# Substitutions in a minibinder against a DUF3576 domain-containing protein

The target is a DUF3576 domain-containing protein from Gammaproteobacteria. Its site consists mainly of β-strands, which present backbone groups and hydrophobic side chains bordered by charged residues.

Target sequence: MNMIPSRLISSLLGSMLLLVLSGCGNEQAVILGPQYWEDLGFKVETRPSPPRVGMNEFIVIASRDEYKPGVGLVVMLRVNKNDKWRQAIQDGFTGVYRRAVRVDDPATQFLYVHVRRSKDEKDETVLVFPLNQKPATSS

Starting binder, 67 residues: PSEEYELIDIYRRQAGRMSSSEYRSAFQNFKLAMAESGVSVTEDEFRRLLQADDEEMIKLMEELLNQ

Predicted starting complex, target first:
Amino acid sequence: MNMIPSRLISSLLGSMLLLVLSGCGNEQAVILGPQYWEDLGFKVETRPSPPRVGMNEFIVIASRDEYKPGVGLVVMLRVNKNDKWRQAIQDGFTGVYRRAVRVDDPATQFLYVHVRRSKDEKDETVLVFPLNQKPATSS
Amino acid sequence: PSEEYELIDIYRRQAGRMSSSEYRSAFQNFKLAMAESGVSVTEDEFRRLLQADDEEMIKLMEELLNQ
Repeated sequence: MNMIPSRLISSLLGSMLLLVLSGCGNEQAVILGPQYWEDLGFKVETRPSPPRVGMNEFIVIASRDEYKPGVGLVVMLRVNKNDKWRQAIQDGFTGVYRRAVRVDDPATQFLYVHVRRSKDEKDETVLVFPLNQKPATSS
Repeated sequence: PSEEYELIDIYRRQAGRMSSSEYRSAFQNFKLAMAESGVSVTEDEFRRLLQADDEEMIKLMEELLNQ
């Protein structure tokens, strides 16, 4: 068995691994928040990330104690002033509320998140998230 | 500017039961919302808005939004 074939195979695998690794990573994800209200914490992910002009899906993650689902909420989203509030829909009982909303200028606009308890209309707040927040640092 | 009045009304209804961290969040959120309208808000102004009756709140908001 000749060492030359083994070295050539290793070189090709090394080159393929470098090509895969040399693909630039995606832009760092932007996570908005956290913000806190009563016993709940709120983070917002966006798609695309970072937010861009046009339709953006906002993914509002409500939790207690960092991991327990923040269920039983009515979550309404808005970006543009004078636009209608758009309801974000929970997928199951996950504490994750999703809705696509139009963004005209992510450099200057905010996401407004109106939250109330589904059983108590007066138990409500509004959270305000700048859309131009710094990307989250990956570890 | 009805959105700014709605926002401050929500925080005014909470004012008697805010924790310190909730107060700080409400102030920060109100500051950001008013900054989007080109208005700078101090903490003293926010506290006055929370403590005012409805007539004084409207007067203070008019002064802020017209500056």

Helix 1 of the binder meets target R78, K81 and E124 to V126, while helix 2 lies across target Q35, F110, Y112, L127, V128 and P130. All structures and outcomes here come from computational prediction, with no assay behind them. Each variant is made from and compared with the working design, the best sequence so far, and every substitution is in the binder.

## Variant 1: E3W/R13Y

In helix 1, E3 forms a salt bridge with target R78 and a hydrogen bond to the backbone of target N82, while R13 pairs with target E124. With E3W/R13Y, predicted binding drops.

W3 rests against target R78, K81 and Y112, and Y13 against target K122. Binder Q14 also exchanges its hydrogen bonds to target E124 and T125 for one to the K122 backbone. The aromatic packing apparently fails to repay the disturbed polar contacts.

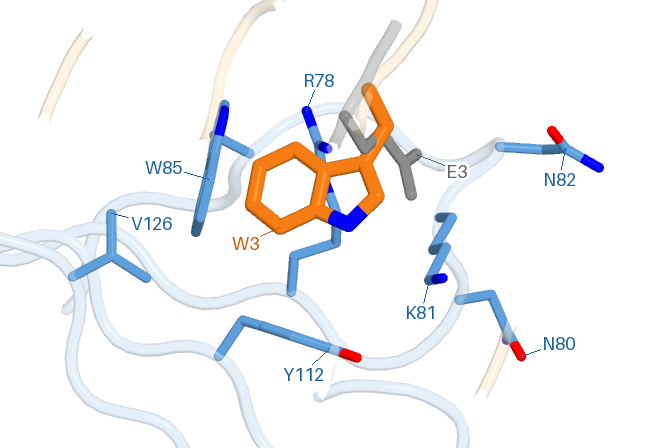
E3W is shown near target R78, K81 and Y112, with the old side chain gray, the new one orange and target residues blue. Throughout, dashed lines are the polar contacts of just the one model drawn; the text goes by what most predictions agree on, which may be fewer bonds.

## Variant 2: Y11T/E36M

Y11 in helix 1 hydrogen-bonds to the backbone of target V126. E36 in helix 2 lies against target K81 and F110 and hydrogen-bonds to target Y112. The Y11T/E36M mutant is expected to bind far less avidly than the working design.

No reliable binding geometry emerges. Threonine probably lacks the reach of tyrosine, and methionine is a poor hydrogen-bond acceptor, so either could be responsible.

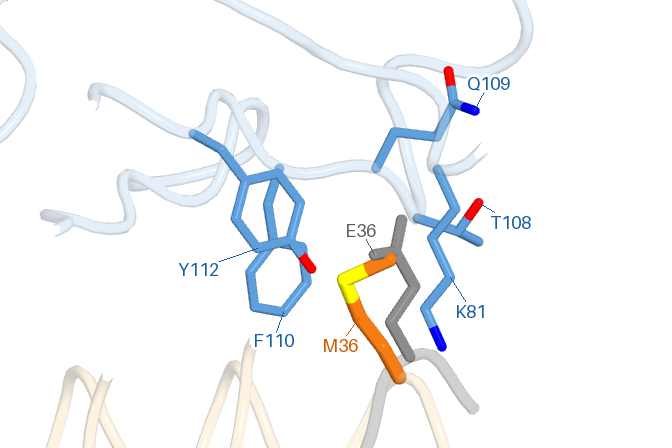
E36M is shown beside target K81, F110 and Y112.

## Variant 3: E4Q/N29S

E4 in helix 1 pairs with target K81. N29 in helix 2 sits against target L127 and V128, hydrogen-bonding to target Q35 and the V128 backbone. E4Q/N29S is computed to be strongly destabilizing for binding.

The binder's placement is too uncertain to assign contacts. Neutralizing E4 removes the charge needed for its salt bridge, a plausible cost, although this pair does not separate the two effects.

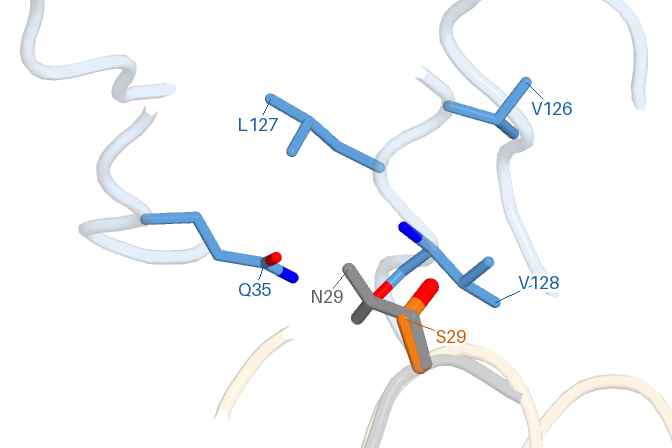
N29S, overlaid on the earlier design's pose, is shown with target Q35, L127 and V128.

## Variant 4: E3T/E36K

This pair replaces the binder glutamates that bond to target R78 and Y112, respectively. Modelled binding after E3T/E36K is much weaker.

The complex has no dependable pose. Lysine at position 36 would bring a positive charge close to target K81 and remove an acceptor for target Y112, though a contribution from E3T cannot be excluded.

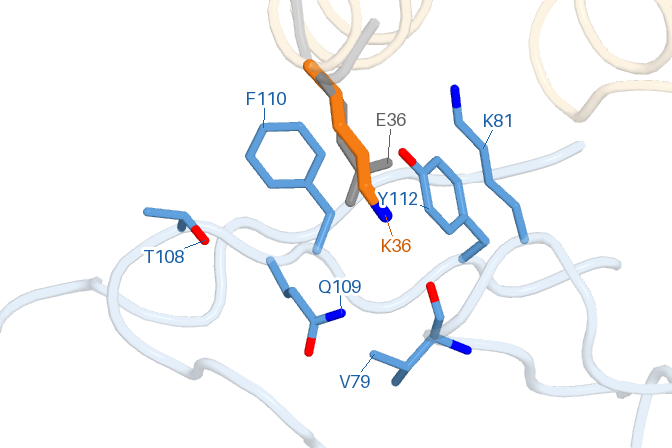
E36K appears with target K81, F110 and Y112.

## Variant 5: S21R

S21 in helix 2 has no consistent contact with the target. With S21R, predicted binding rises, and the substitution enters the working design.

R21 lies against target Y36. Nearby, binder E22 gains packing with target W37 and binder S25 a hydrogen bond to the Y36 backbone, while binder E3 loses its packing with target R78. Arginine's long chain and flat guanidinium group suit an aromatic neighbor and probably help seat this end of the helix.

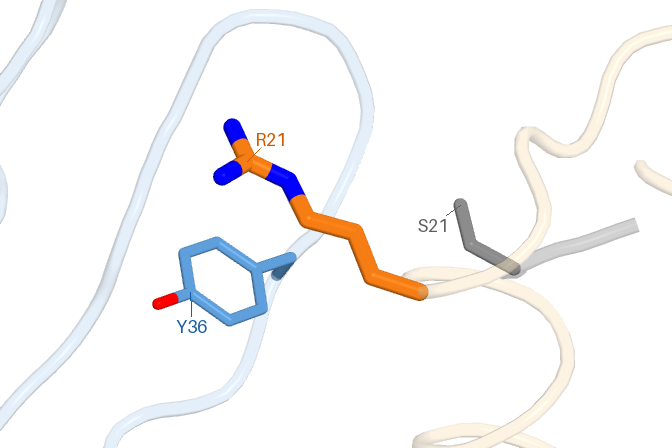
S21R is shown next to target Y36.

## Variant 6: E6S/E22T

E6 in helix 1 has no regular target partner, whereas E22 in helix 2 contacts target W37 and hydrogen-bonds to the backbone of target E38. The E6S/E22T mutant is predicted to bind more avidly, and both substitutions are kept.

T22 preserves both interactions, S6 remains unengaged, and binder Q14 gains a hydrogen bond to target W37. Removing a negative charge near target E38 may help, but neither substitution is tested alone.

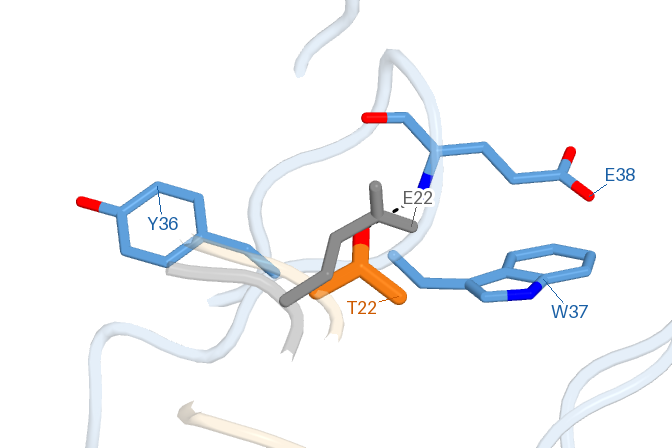
E22T is shown with target Y36, W37 and E38.

## Variant 7: N29S/E36D

N29 now hydrogen-bonds to target Q35 and the backbone of target V126 and V128, while E36 contacts target K81, F110 and Y112. N29S/E36D shortens both side chains and is computed to stabilize binding. Both are carried forward.

S29 retains the V128 backbone bond and packing with target L127 and V128. D36 keeps the hydrogen bond to target Y112, and binder S25 gains packing with target Q35. Shorter side chains may let helix 2 fit more closely. The tolerance of N29S here points to E4Q as the likelier liability in variant 3, although the surrounding sequence differs.

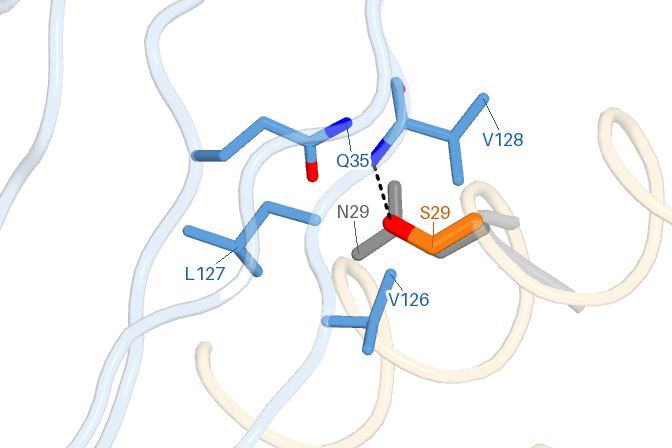
N29S appears alongside target Q35, V126, L127 and V128.

## Variant 8: L7P/L32M

L7 in helix 1 touches target V126, and L32 in helix 2 covers target F110, V128 and P130. Predicted binding after L7P/L32M is much weaker.

The new contacts cannot be assigned with confidence. Proline lacks the backbone amide hydrogen that a helix relies on, making it a more likely cause than the conservative change to methionine.

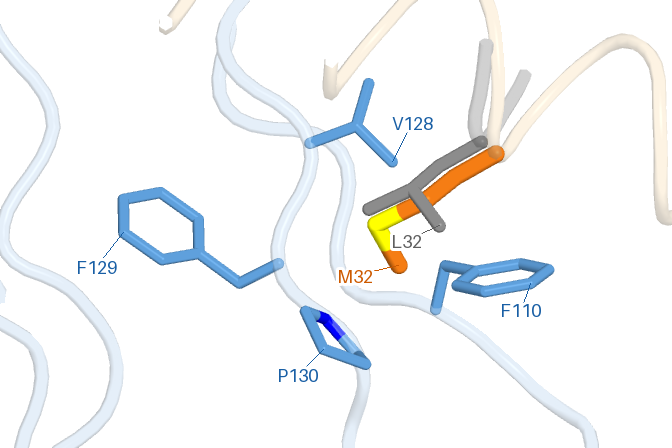
L32M, superimposed on the earlier design's pose, is shown with target F110, V128 and P130.

## Variant 9: L32F/S37M

L32 occupies the hydrophobic patch around target F110, and S37, further along helix 2, hydrogen-bonds to target K81. With L32F/S37M, modelled binding stays about level, so the working design is unchanged.

F32 covers the same residues as leucine, while M37 only grazes target K81. Binder S25 loses a hydrogen bond to target Q35, and binder D36 its packing with K81. The patch seems able to accommodate an aromatic ring.

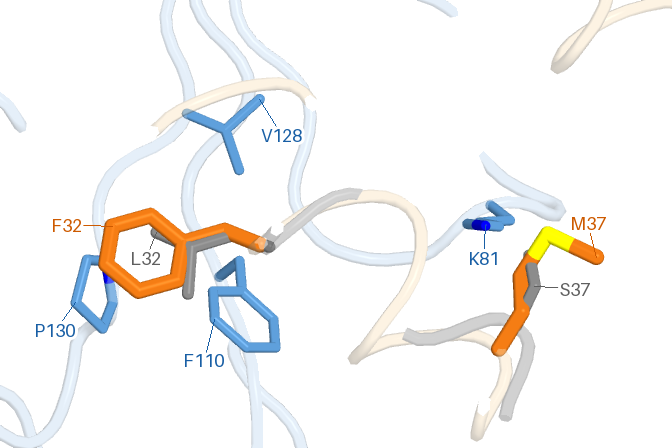
L32F and S37M are shown with target K81, F110, V128 and P130.

## Variant 10: Q14L/R21F

Q14 in helix 1 hydrogen-bonds to target W37, T125 and the E124 backbone, and R21 rests on target Y36. The Q14L/R21F mutant is expected to bind far less avidly.

L14 makes only marginal contact with target E124, as does F21 with target Y36. Leucine cannot reproduce the amide's hydrogen bonds, and phenylalanine apparently does not replace arginine's packing. Both losses may contribute.

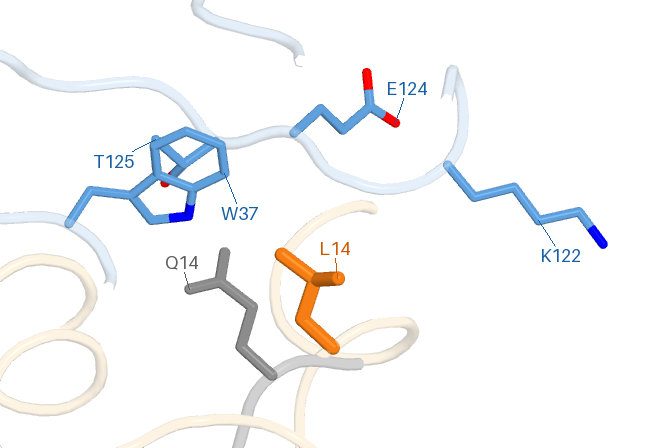
Q14L is shown among target W37, E124 and T125.

## Variant 11: L7S/I10G

On successive turns of helix 1, L7 contacts target V126 and I10 contacts target E124 and T125. L7S/I10G is predicted to be strongly destabilizing for binding.

Neither new residue holds a lasting contact, and the binder adopts a different pose. The likely cause is lost nonpolar bulk against the strand, perhaps compounded by glycine loosening the helix.

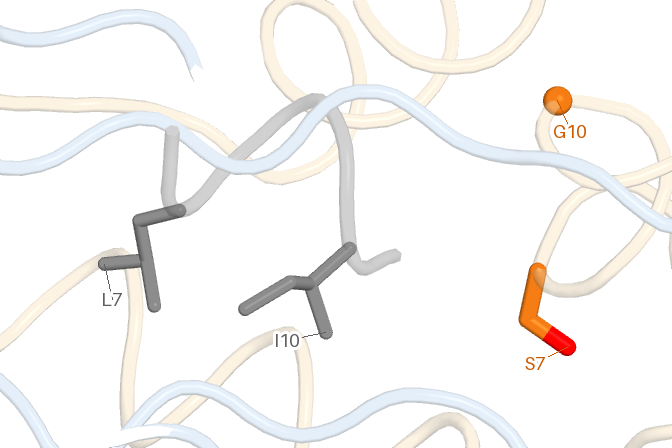
L7S and I10G are shown with the earlier binder overlaid on the variant's pose.

## Variant 12: Y11I/L32E

Y11 bonds to the backbone of target V126, and L32 sits on target F110, V128 and P130. Computed binding after Y11I/L32E is much weaker.

No trustworthy arrangement is obtained. Isoleucine has no hydrogen-bonding side chain, and glutamate would place a charge on a nonpolar surface. Either could account for the loss.

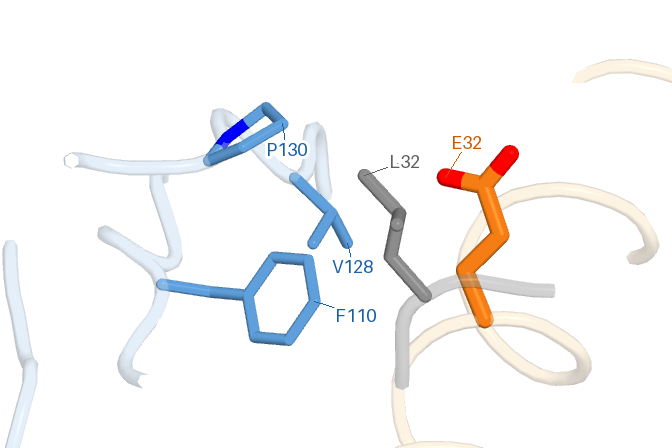
L32E appears with target F110, V128 and P130.

## Variant 13: E3I/Q28E

E3 pairs with target R78, while Q28 in helix 2 just brushes target Q35. The E3I/Q28E mutant is expected to bind much as the working design does and is not retained.

I3 lies against target K81, W85 and Y112, and E28 remains peripheral. The salt bridge at position 3 thus appears replaceable, possibly because nonpolar packing compensates.

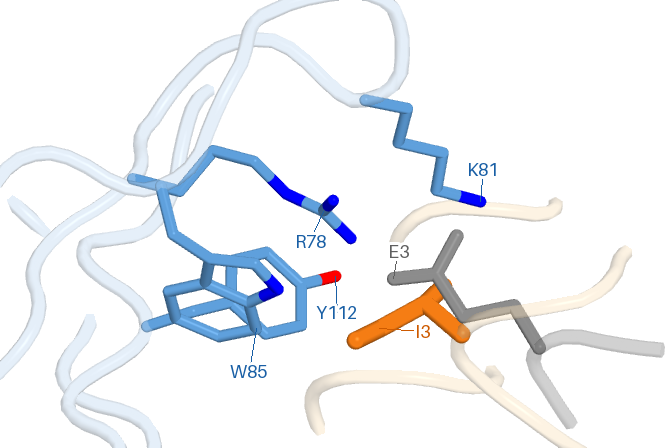
E3I is shown with target R78, K81, W85 and Y112.

## Variant 14: S29G/A33L

In helix 2, S29 contacts target L127 and bonds to the backbone of target V128, and A33 touches target Y112. S29G/A33L is modelled as destabilizing for binding.

G29 scarcely reaches target V128, whereas L33 still contacts target Y112. Loss of the serine's hydrogen bond and packing is the simplest explanation, but the larger leucine may also carry a cost.

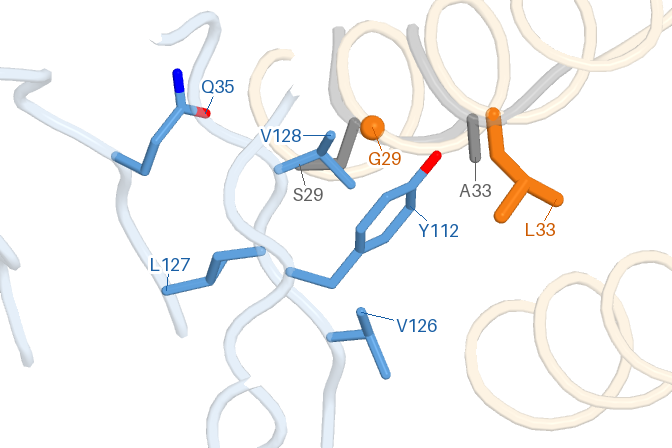
S29G and A33L are shown with target Y112, L127 and V128.

## Variant 15: R21E/S29D

R21 lies on target Y36, and S29 hydrogen-bonds to the backbone of target V128. Predicted binding after R21E/S29D is far weaker.

The binder cannot be placed reliably. A carboxylate at position 29 would probably be costly to bury against the strand, and glutamate at position 21 may lose the packing that arginine supplies.

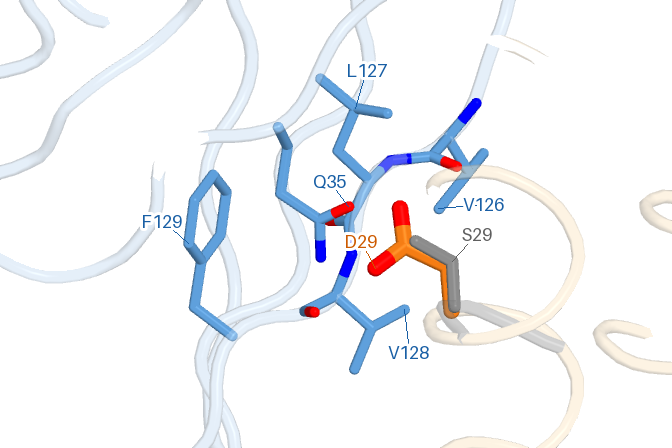
S29D, placed on the earlier design's pose, is shown with target Q35, L127 and V128.

## Variant 16: S37G

S37 hydrogen-bonds to target K81. With S37G, predicted binding stays about level, and the working design keeps serine.

G37 has only a glancing contact with that lysine. Together with variant 9, this suggests that the hydrogen bond contributes little.

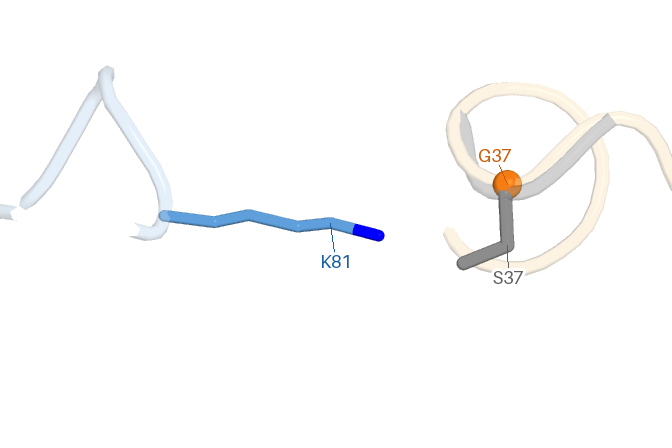
S37G is shown beside target K81.

## Variant 17: L7I

L7 rests against target V126. The L7I mutant is predicted to bind about as well as the working design and is not adopted.

I7 keeps that contact and also reaches target Y112. Either aliphatic side chain seems sufficient, and the added contact brings no evident benefit.

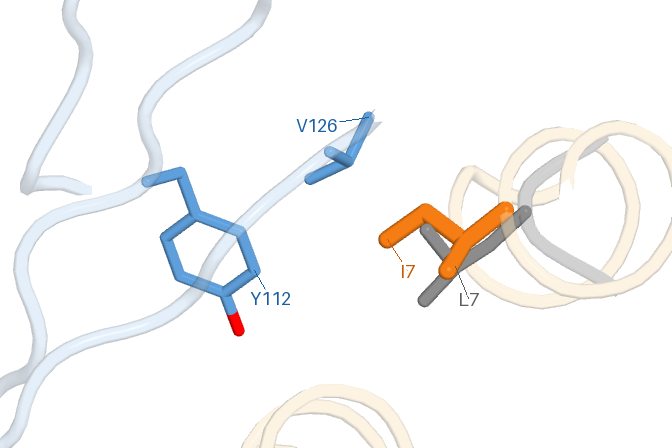
L7I appears with target Y112 and V126.

## Variant 18: L32F/D36E

L32 covers target F110, V128 and P130, while D36 touches target K81 and F110 and bonds to target Y112. L32F/D36E is computed to be roughly neutral for binding and is not carried forward.

F32 again occupies the same patch, and E36 maintains the hydrogen bond while lying against target F110 and Y112. Either acid appears acceptable at position 36, so the gain in variant 7 cannot simply be assigned to aspartate.

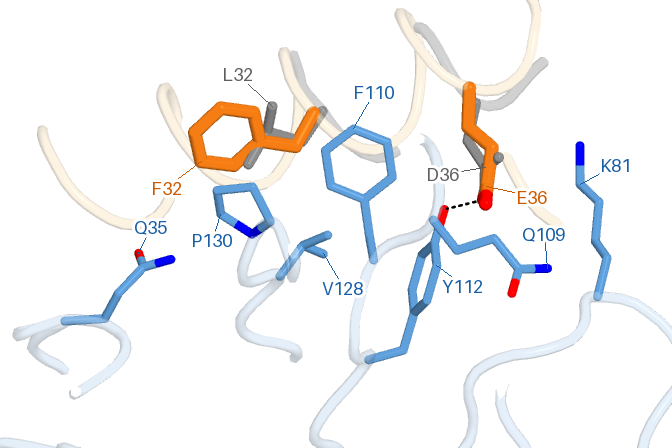
L32F and D36E are shown with target K81, F110, Y112, V128 and P130.

## Variant 19: R17K

R17, in the loop between helices 1 and 2, forms a salt bridge with target E38. Modelled binding after R17K is about the same, and arginine stays.

K17 has no persistent partner, and binder Q14 loses its hydrogen bond to target W37. These losses are not reflected in the outcome, so both interactions may be minor.

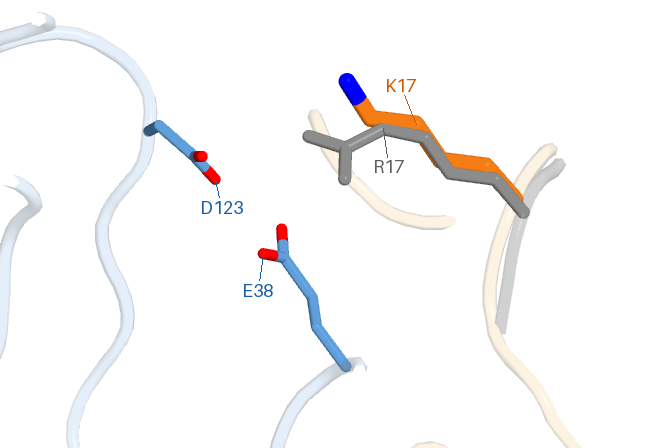
R17K is shown with target E38 and D123.

## The final design and what the target favors

Best design overall: PSEEYSLIDIYRRQAGRMSSRTYRSAFQSFKLAMADSGVSVTEDEFRRLLQADDEEMIKLMEELLNQ

This design carries E6S/S21R/E22T/N29S/E36D. It is predicted to bind far better than the starting binder, and its interface is modelled with confidence.

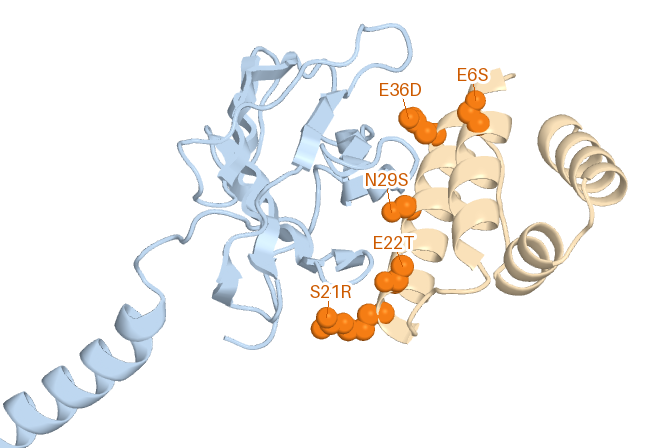
The final complex is shown with the target pale blue, the binder pale orange and the side chains that differ from the start as orange spheres.

The predictions favor a binder that hydrogen-bonds to the target's backbone through uncharged polar side chains. Binder Y11, Q14, T22 and S29 do this at target V126, E124, E38 and V128, respectively. Arginine at binder position 21, against target Y36, provides the only gain traced to a single substitution. Most other preferences are inferred from pairs.

Nonpolar packing supports these bonds. The favored binder has leucine or isoleucine at position 7 against target V126, isoleucine at position 10 along the same strand, and leucine or phenylalanine at position 32 on target F110, V128 and P130. It also keeps an acid of either length at position 36, beside target Y112 and K81, and probably glutamate at position 4. Binder positions 3, 17, 28 and 37 appear more permissive.

The predictions disfavor variants that put proline or glycine into the contact face of helix 1, remove the hydrogen-bonding groups at binder positions 11, 14, 29 or 36, or introduce acids at positions 21, 29 or 32. Replacing both binder E3 and R13 with aromatic residues is also unfavorable.